The starting design is a helical minibinder of 73 residues, modelled against restriction endonuclease subunit S. All structures and outcomes here are computed predictions, and none comes from an experiment.

Target: METWKKIRLGDACKTNTESYSTKEKWGFVNYLDTGNITNNTIDSIQFINLKNMKLPSRAKRKVRTDSIIYSTVRPNQRHFGIIKSQPENFLVSTGFAVIDVDTNILNADFLYYLLTQNTFVDNLHAVAEQTASAYPAIKPSDIENLEIEIPDLATQRKIACILSSLDRKIVKNTEINKNLAA

Starting design: MDIYLELLEELGKKNFKMEPLKKMVKELIIEIAKKPISKEEAKKIFLEKFKKNGSDIKTAKELVDLIVEELYS

The predicted pose of the binder on its target:
């Protein structure tokens, strides 16, 4: 097997690139808060009718297909996932970092599995606990400054394919719809 | 494709939780892929982990062979 190379994550991805503006004047929002996803399983998406309800202040971040959403608060709670589809007018909480890979460098599924390893999550949680605030959190710059080791893209795809095959079969039609099918 | 999950389910005998087993296997795949080791050494390392876990060795060998052959292909 080839030697994996070290990269700075921020050189291979961008974080939090798109936000909702009230100038867009959506009539409703489908909103995912950090507490409503764990290990890529969505428990619920909140429907917000903007005709008669106020948009939560944290309902801001837009996602794309293959965006990784990764809670920056208490990383050991494992509130993270990878977006394969989304409902209409979908926003995620500012409590997530939204990570979009440069596909010339990183396979998104591979990165998702790398960032969700127990040892990686434990190390990231230790960093969050070093903050001076009463609320253990990491900043997007902390994510961008992470060093990771990666193989070439062909190897990344092979590993991601094997790992995703092991993850199937837990999903039912209802869970697929909750998890991102709109 | 589904053969990986079928073999993994067979390994998850009575009272064995599937999620810890899946997690162990996924992390081991990434760990082994980083090492400059032979296919045969990779299979050995994989099998020792299943032995320590009390898994059925015959089924574990089938799963390990499929994973390692794909990883080294």

The binder's helix 2 sets I30 against target W4, Q117 and L163, while its K26 forms a salt bridge with target D167. In the following loop, binder K34 pairs with target E149. Helix 1 reaches target R168 and K169, and helix 4 rests on target M1 and I162.

Problem: What do A33L in helix 2 and Y72F in helix 4 do to the starting design?

Solution: Predicted binding is reduced. Residue 33 keeps its backbone hydrogen bond to target W4 but trades target I159 for M1, which F72 touches just as the tyrosine does. Binder I29 loses target L163, so the larger leucine may displace helix 2, though neither edit is isolated.

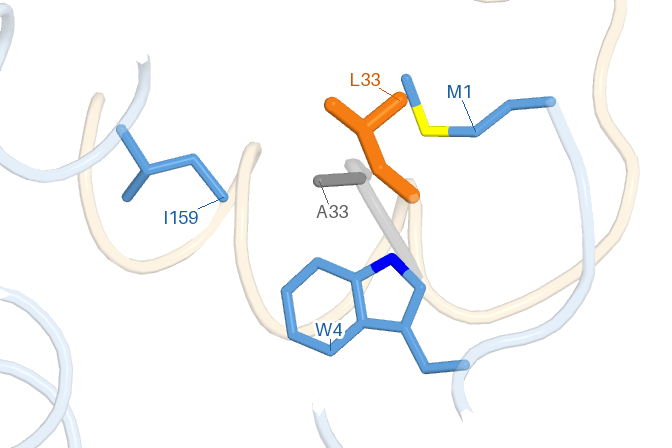
A33L near target M1, W4 and I159, with the old side chain gray, the new one orange and target residues blue. In every panel, a dashed line is a polar contact in that particular model; the discussion ignores those that don't recur across predictions.

Problem: How does the starting design respond to K35I in the loop and L71I in helix 4?

Solution: Predicted binding is essentially unchanged, and neither edit is kept. Residue 35 gives up only a faint contact with target M1. I71 retains target M1 and I162 and adds I159, suggesting that a similarly sized branched hydrocarbon fits here.

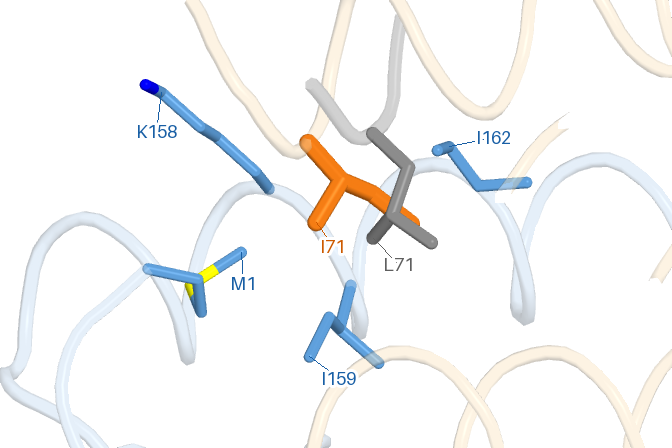
L71I among target M1, K158, I159 and I162.

Problem: What follows from I30D in helix 2 together with L71D?

Solution: Predicted affinity is far lower, and the binder cannot be placed reliably. The original I30 covers target W4 and L163, and L71 covers target M1 and I162. Burying carboxylates against these nonpolar groups would probably cost them their water without compensation.

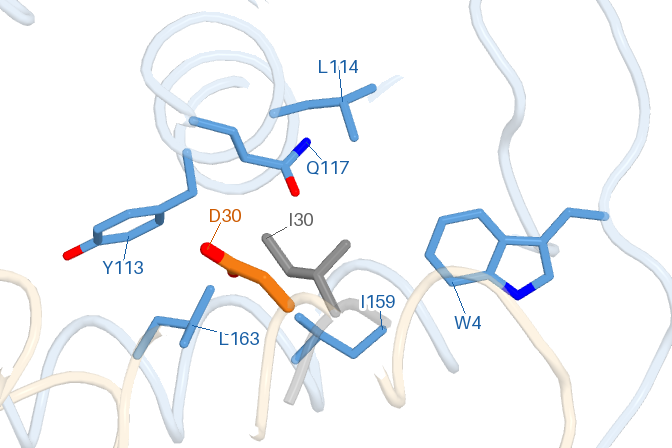
I30D laid onto the earlier pose, near target W4, Q117 and L163.

Problem: Suppose Y4S in helix 1 accompanies L71Q. How does the design fare?

Solution: It is predicted to bind much more weakly, with no dependable pose. The original Y4 only grazes target I162, S165 and L166. Putting a polar amide where L71 meets target M1 and I162 is a plausible cause, although losing the aromatic ring may also matter.

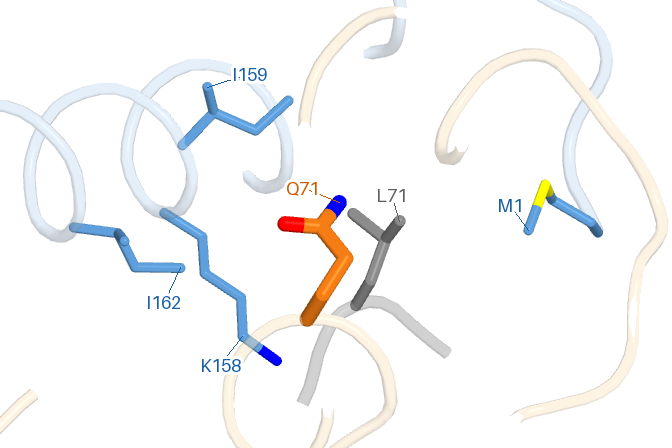
L71Q beside target M1, I159 and I162.

Problem: What is the effect of E19S in helix 2 with Y72F?

Solution: The pair is expected to reduce affinity. Residue 19 loses a marginal contact with target I170, and residue 72 still lies against target M1. These small differences do not explain the result.

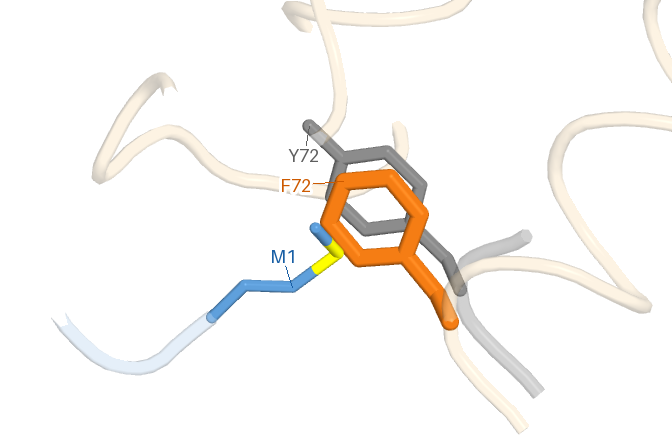
Y72F next to target M1.

Problem: How does E27Q in helix 2, combined with L71W, compare with the start?

Solution: The design is far inferior by the score, and its placement is uncertain. Originally, E27 hydrogen-bonds to the backbone of target N118, which glutamine could in principle also do. Tryptophan may be too bulky for leucine's place beside target M1 and I162.

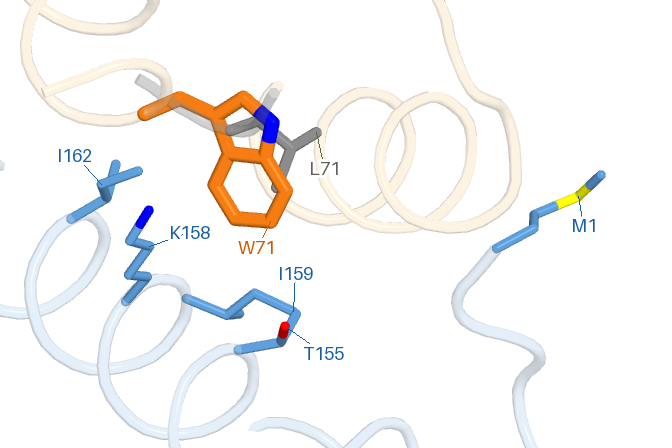
L71W with target M1, T155, K158, I159 and I162.

Problem: What happens when helix 2 receives K22R and I29T?

Solution: Predicted binding is improved, making this the best design so far. Where K22 only brushes the target, R22 lies against target L166 and hydrogen-bonds to its backbone. T29 keeps target L163 and adds I162, while binder V25 gains target L166. Helix 2 seems to sit more snugly, but the credit cannot be divided between the edits.

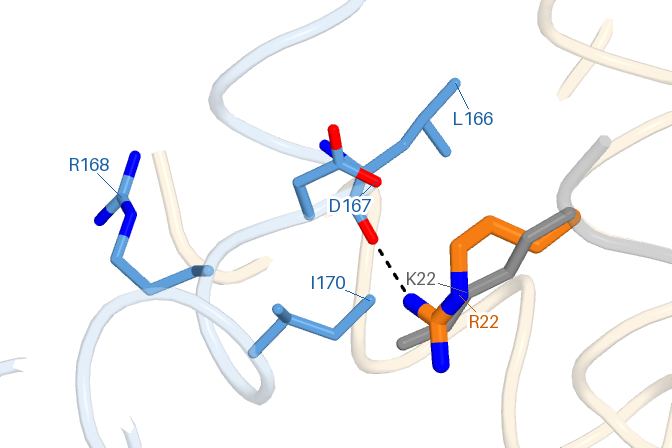
K22R near target L166, D167, R168 and I170.

Problem: With R22 and T29 carried forward, what do L8I in helix 1 and L71M do?

Solution: Predicted affinity is lower. Residue 8 touches target L166 before and after, whereas M71 only skims target I162, against which leucine sits firmly. A flexible, unbranched chain may fill this spot less well.

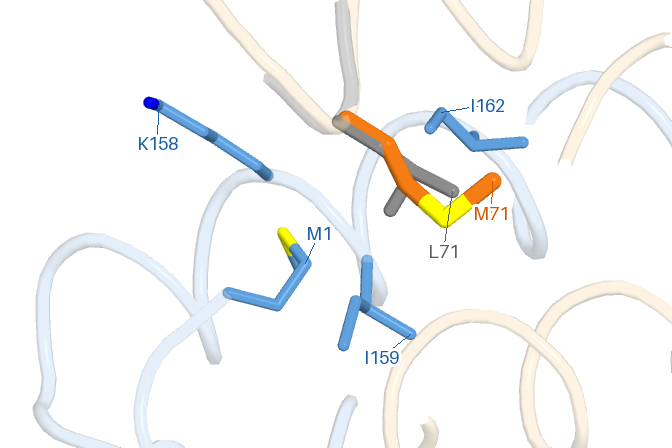
L71M beside target M1, K158, I159 and I162.

Problem: How do L8Q and R22F affect the best design so far?

Solution: They are expected to reduce affinity greatly. Q8 lets go of target L166, and F22 touches target L166 and I170 but lacks arginine's hydrogen bond. The binder shifts, with D2 and L5 losing their hold on the target R168–K169 stretch. Helix 1 may depend on a nonpolar residue 8.

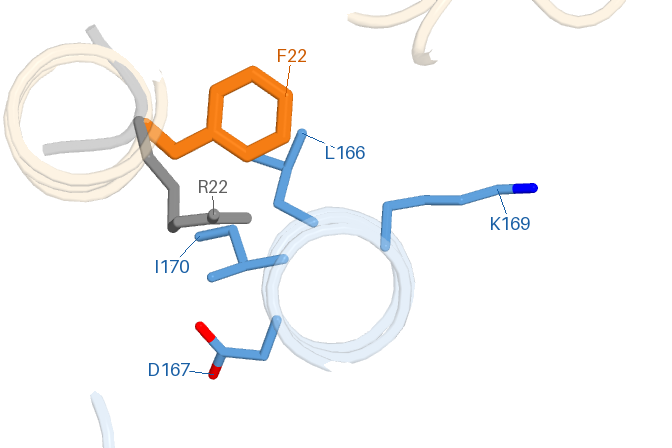
R22F near target L166, D167, K169 and I170.

Problem: What comes of R22K together with its helix 2 neighbor K23N?

Solution: Predicted binding stays about the same, so the edits are set aside. K22 loses the hydrogen bond to target L166. Residue 23 loosens from target N118, while binder E27 settles against it. Arginine's hydrogen bond therefore appears dispensable, at least in this combination.

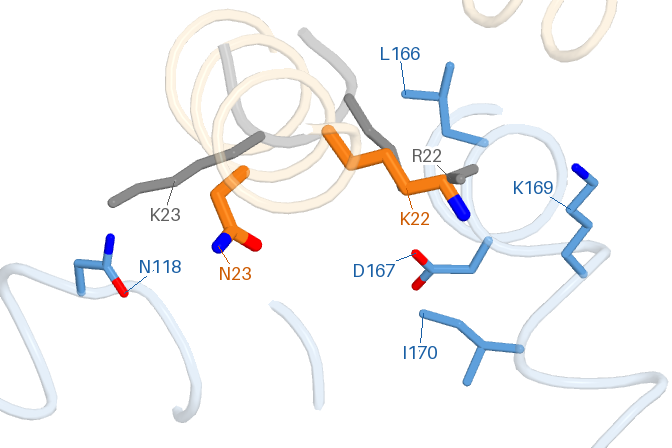
R22K and K23N with target N118, L166, D167 and I170.

Problem: What if helix 2 takes two serines, I30S and A33S?

Solution: Predicted binding is sharply reduced, and no trustworthy pose emerges. Beforehand, I30 contacts target Q117 and L163, and A33 contacts target I159. Small polar side chains probably cover this largely hydrophobic patch poorly.

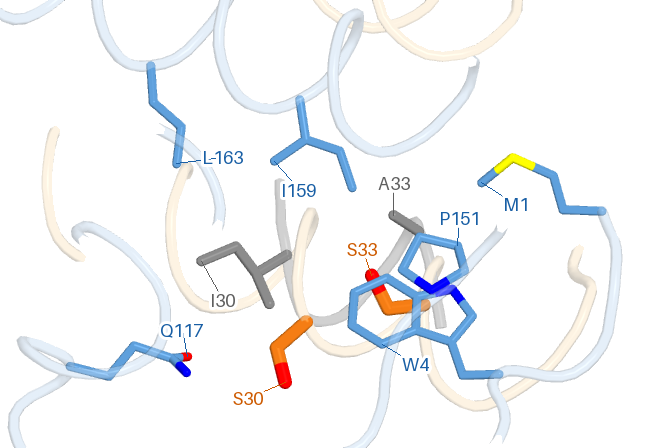
I30S and A33S laid onto the earlier pose, near target W4, Q117, I159 and L163.

Problem: How does a design with K23H and A33L fare?

Solution: Its predicted affinity is much lower. H23 retains little of lysine's contact with target N118, and L33 leaves target I159 for M1 and W4. Helix 1 rearranges its contacts, exchanging a salt bridge to target R168 for one to target K169. Extra bulk at position 33 may again disturb the fit.

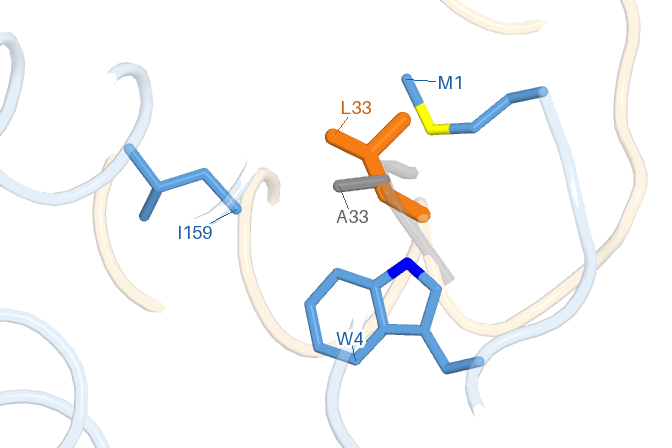
A33L beside target M1, W4 and I159.

Problem: What results from L5Q in helix 1 with R22M?

Solution: The design is predicted to bind more weakly. Q5 keeps target R168 but loses K169. M22 touches target D167 instead of L166, and the hydrogen bond disappears. Either loss could contribute.

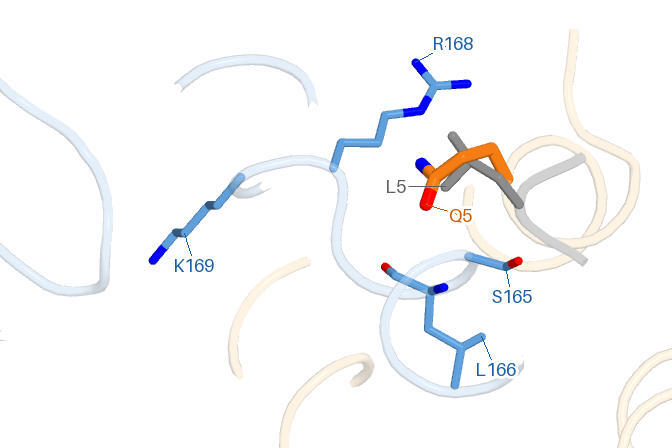
L5Q near target S165, L166, R168 and K169.

Problem: What do K34D in the loop and Y72F do together?

Solution: Predicted binding is greatly reduced, leaving the binder's position unresolved. The original K34 lies on target W4 and pairs with target E149, while Y72 touches target M1. Aspartate is shorter and would likely repel that glutamate, though Y72F may share responsibility.

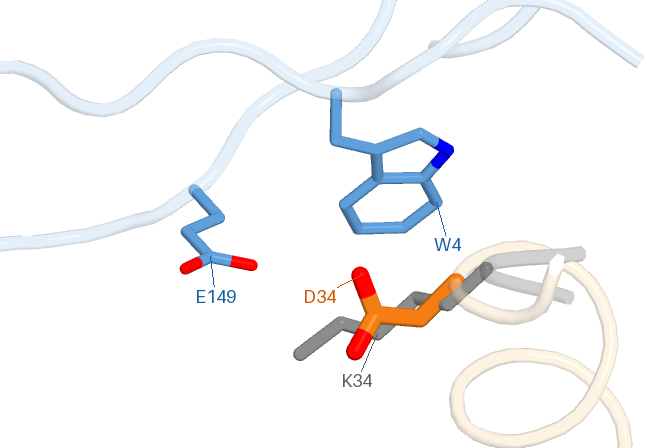
K34D with target W4 and E149.

Problem: Where do E27K and A33I leave the design?

Solution: It is far inferior by the score and has no reliable placement. In the best design so far, E27 only grazes target N118, while A33 sits close to target W4 and I159. Isoleucine could crowd that site, but its effect cannot be separated from the charge reversal.

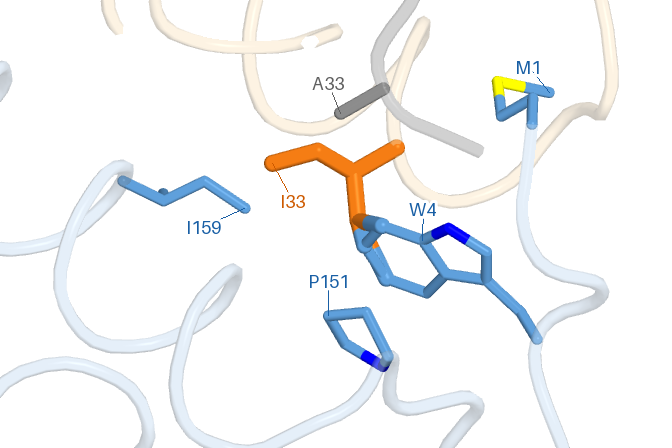
A33I among target M1, W4, P151 and I159.

Problem: What is the effect of K23Q and E27D in helix 2?

Solution: The pair is expected to enhance affinity, and both edits are kept. Instead of leaning on target N118, Q23 hydrogen-bonds to target R78 and the backbone of target T116. D27 replaces a faint contact with a hydrogen bond to the target N118 backbone and packing against target Q117. These gains apparently outweigh losing binder D2's salt bridge to target R168 and binder A33's hydrogen bond to target W4.

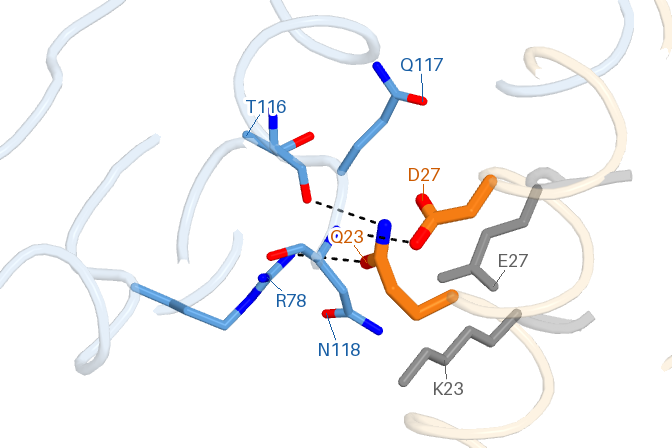
K23Q and E27D with target R78, T116, Q117 and N118.

This design is the best overall. It carries K22R, K23Q, E27D and I29T, has a confidently modelled interface, and is predicted to bind far more tightly than the start.

Final design: MDIYLELLEELGKKNFKMEPLRQMVKDLTIEIAKKPISKEEAKKIFLEKFKKNGSDIKTAKELVDLIVEELYS

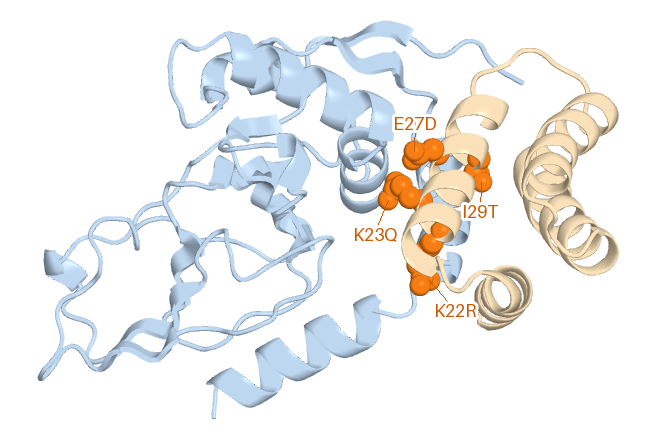
The final complex, with the target pale blue, the binder pale orange and side chains that differ from the start as orange spheres.

The predictions favor a binder that covers the target's hydrophobic surface with well-sized nonpolar side chains: isoleucine at 30 against target W4 and L163, alanine at 33 beside target I159, leucine or isoleucine at 71 on target I162, and leucine at 8 on target L166. Around these, they favor lysines at 26 and 34 facing target D167 and E149, glutamine at 23 with aspartate at 27 for hydrogen bonds to the target backbone, and threonine at 29 with arginine or perhaps lysine at 22.

They disfavor polar residues at 30 or 71, tryptophan at 71, anything larger than alanine at 33, and an acid at 34. Because the edits all come in pairs, each preference for a single position remains an inference.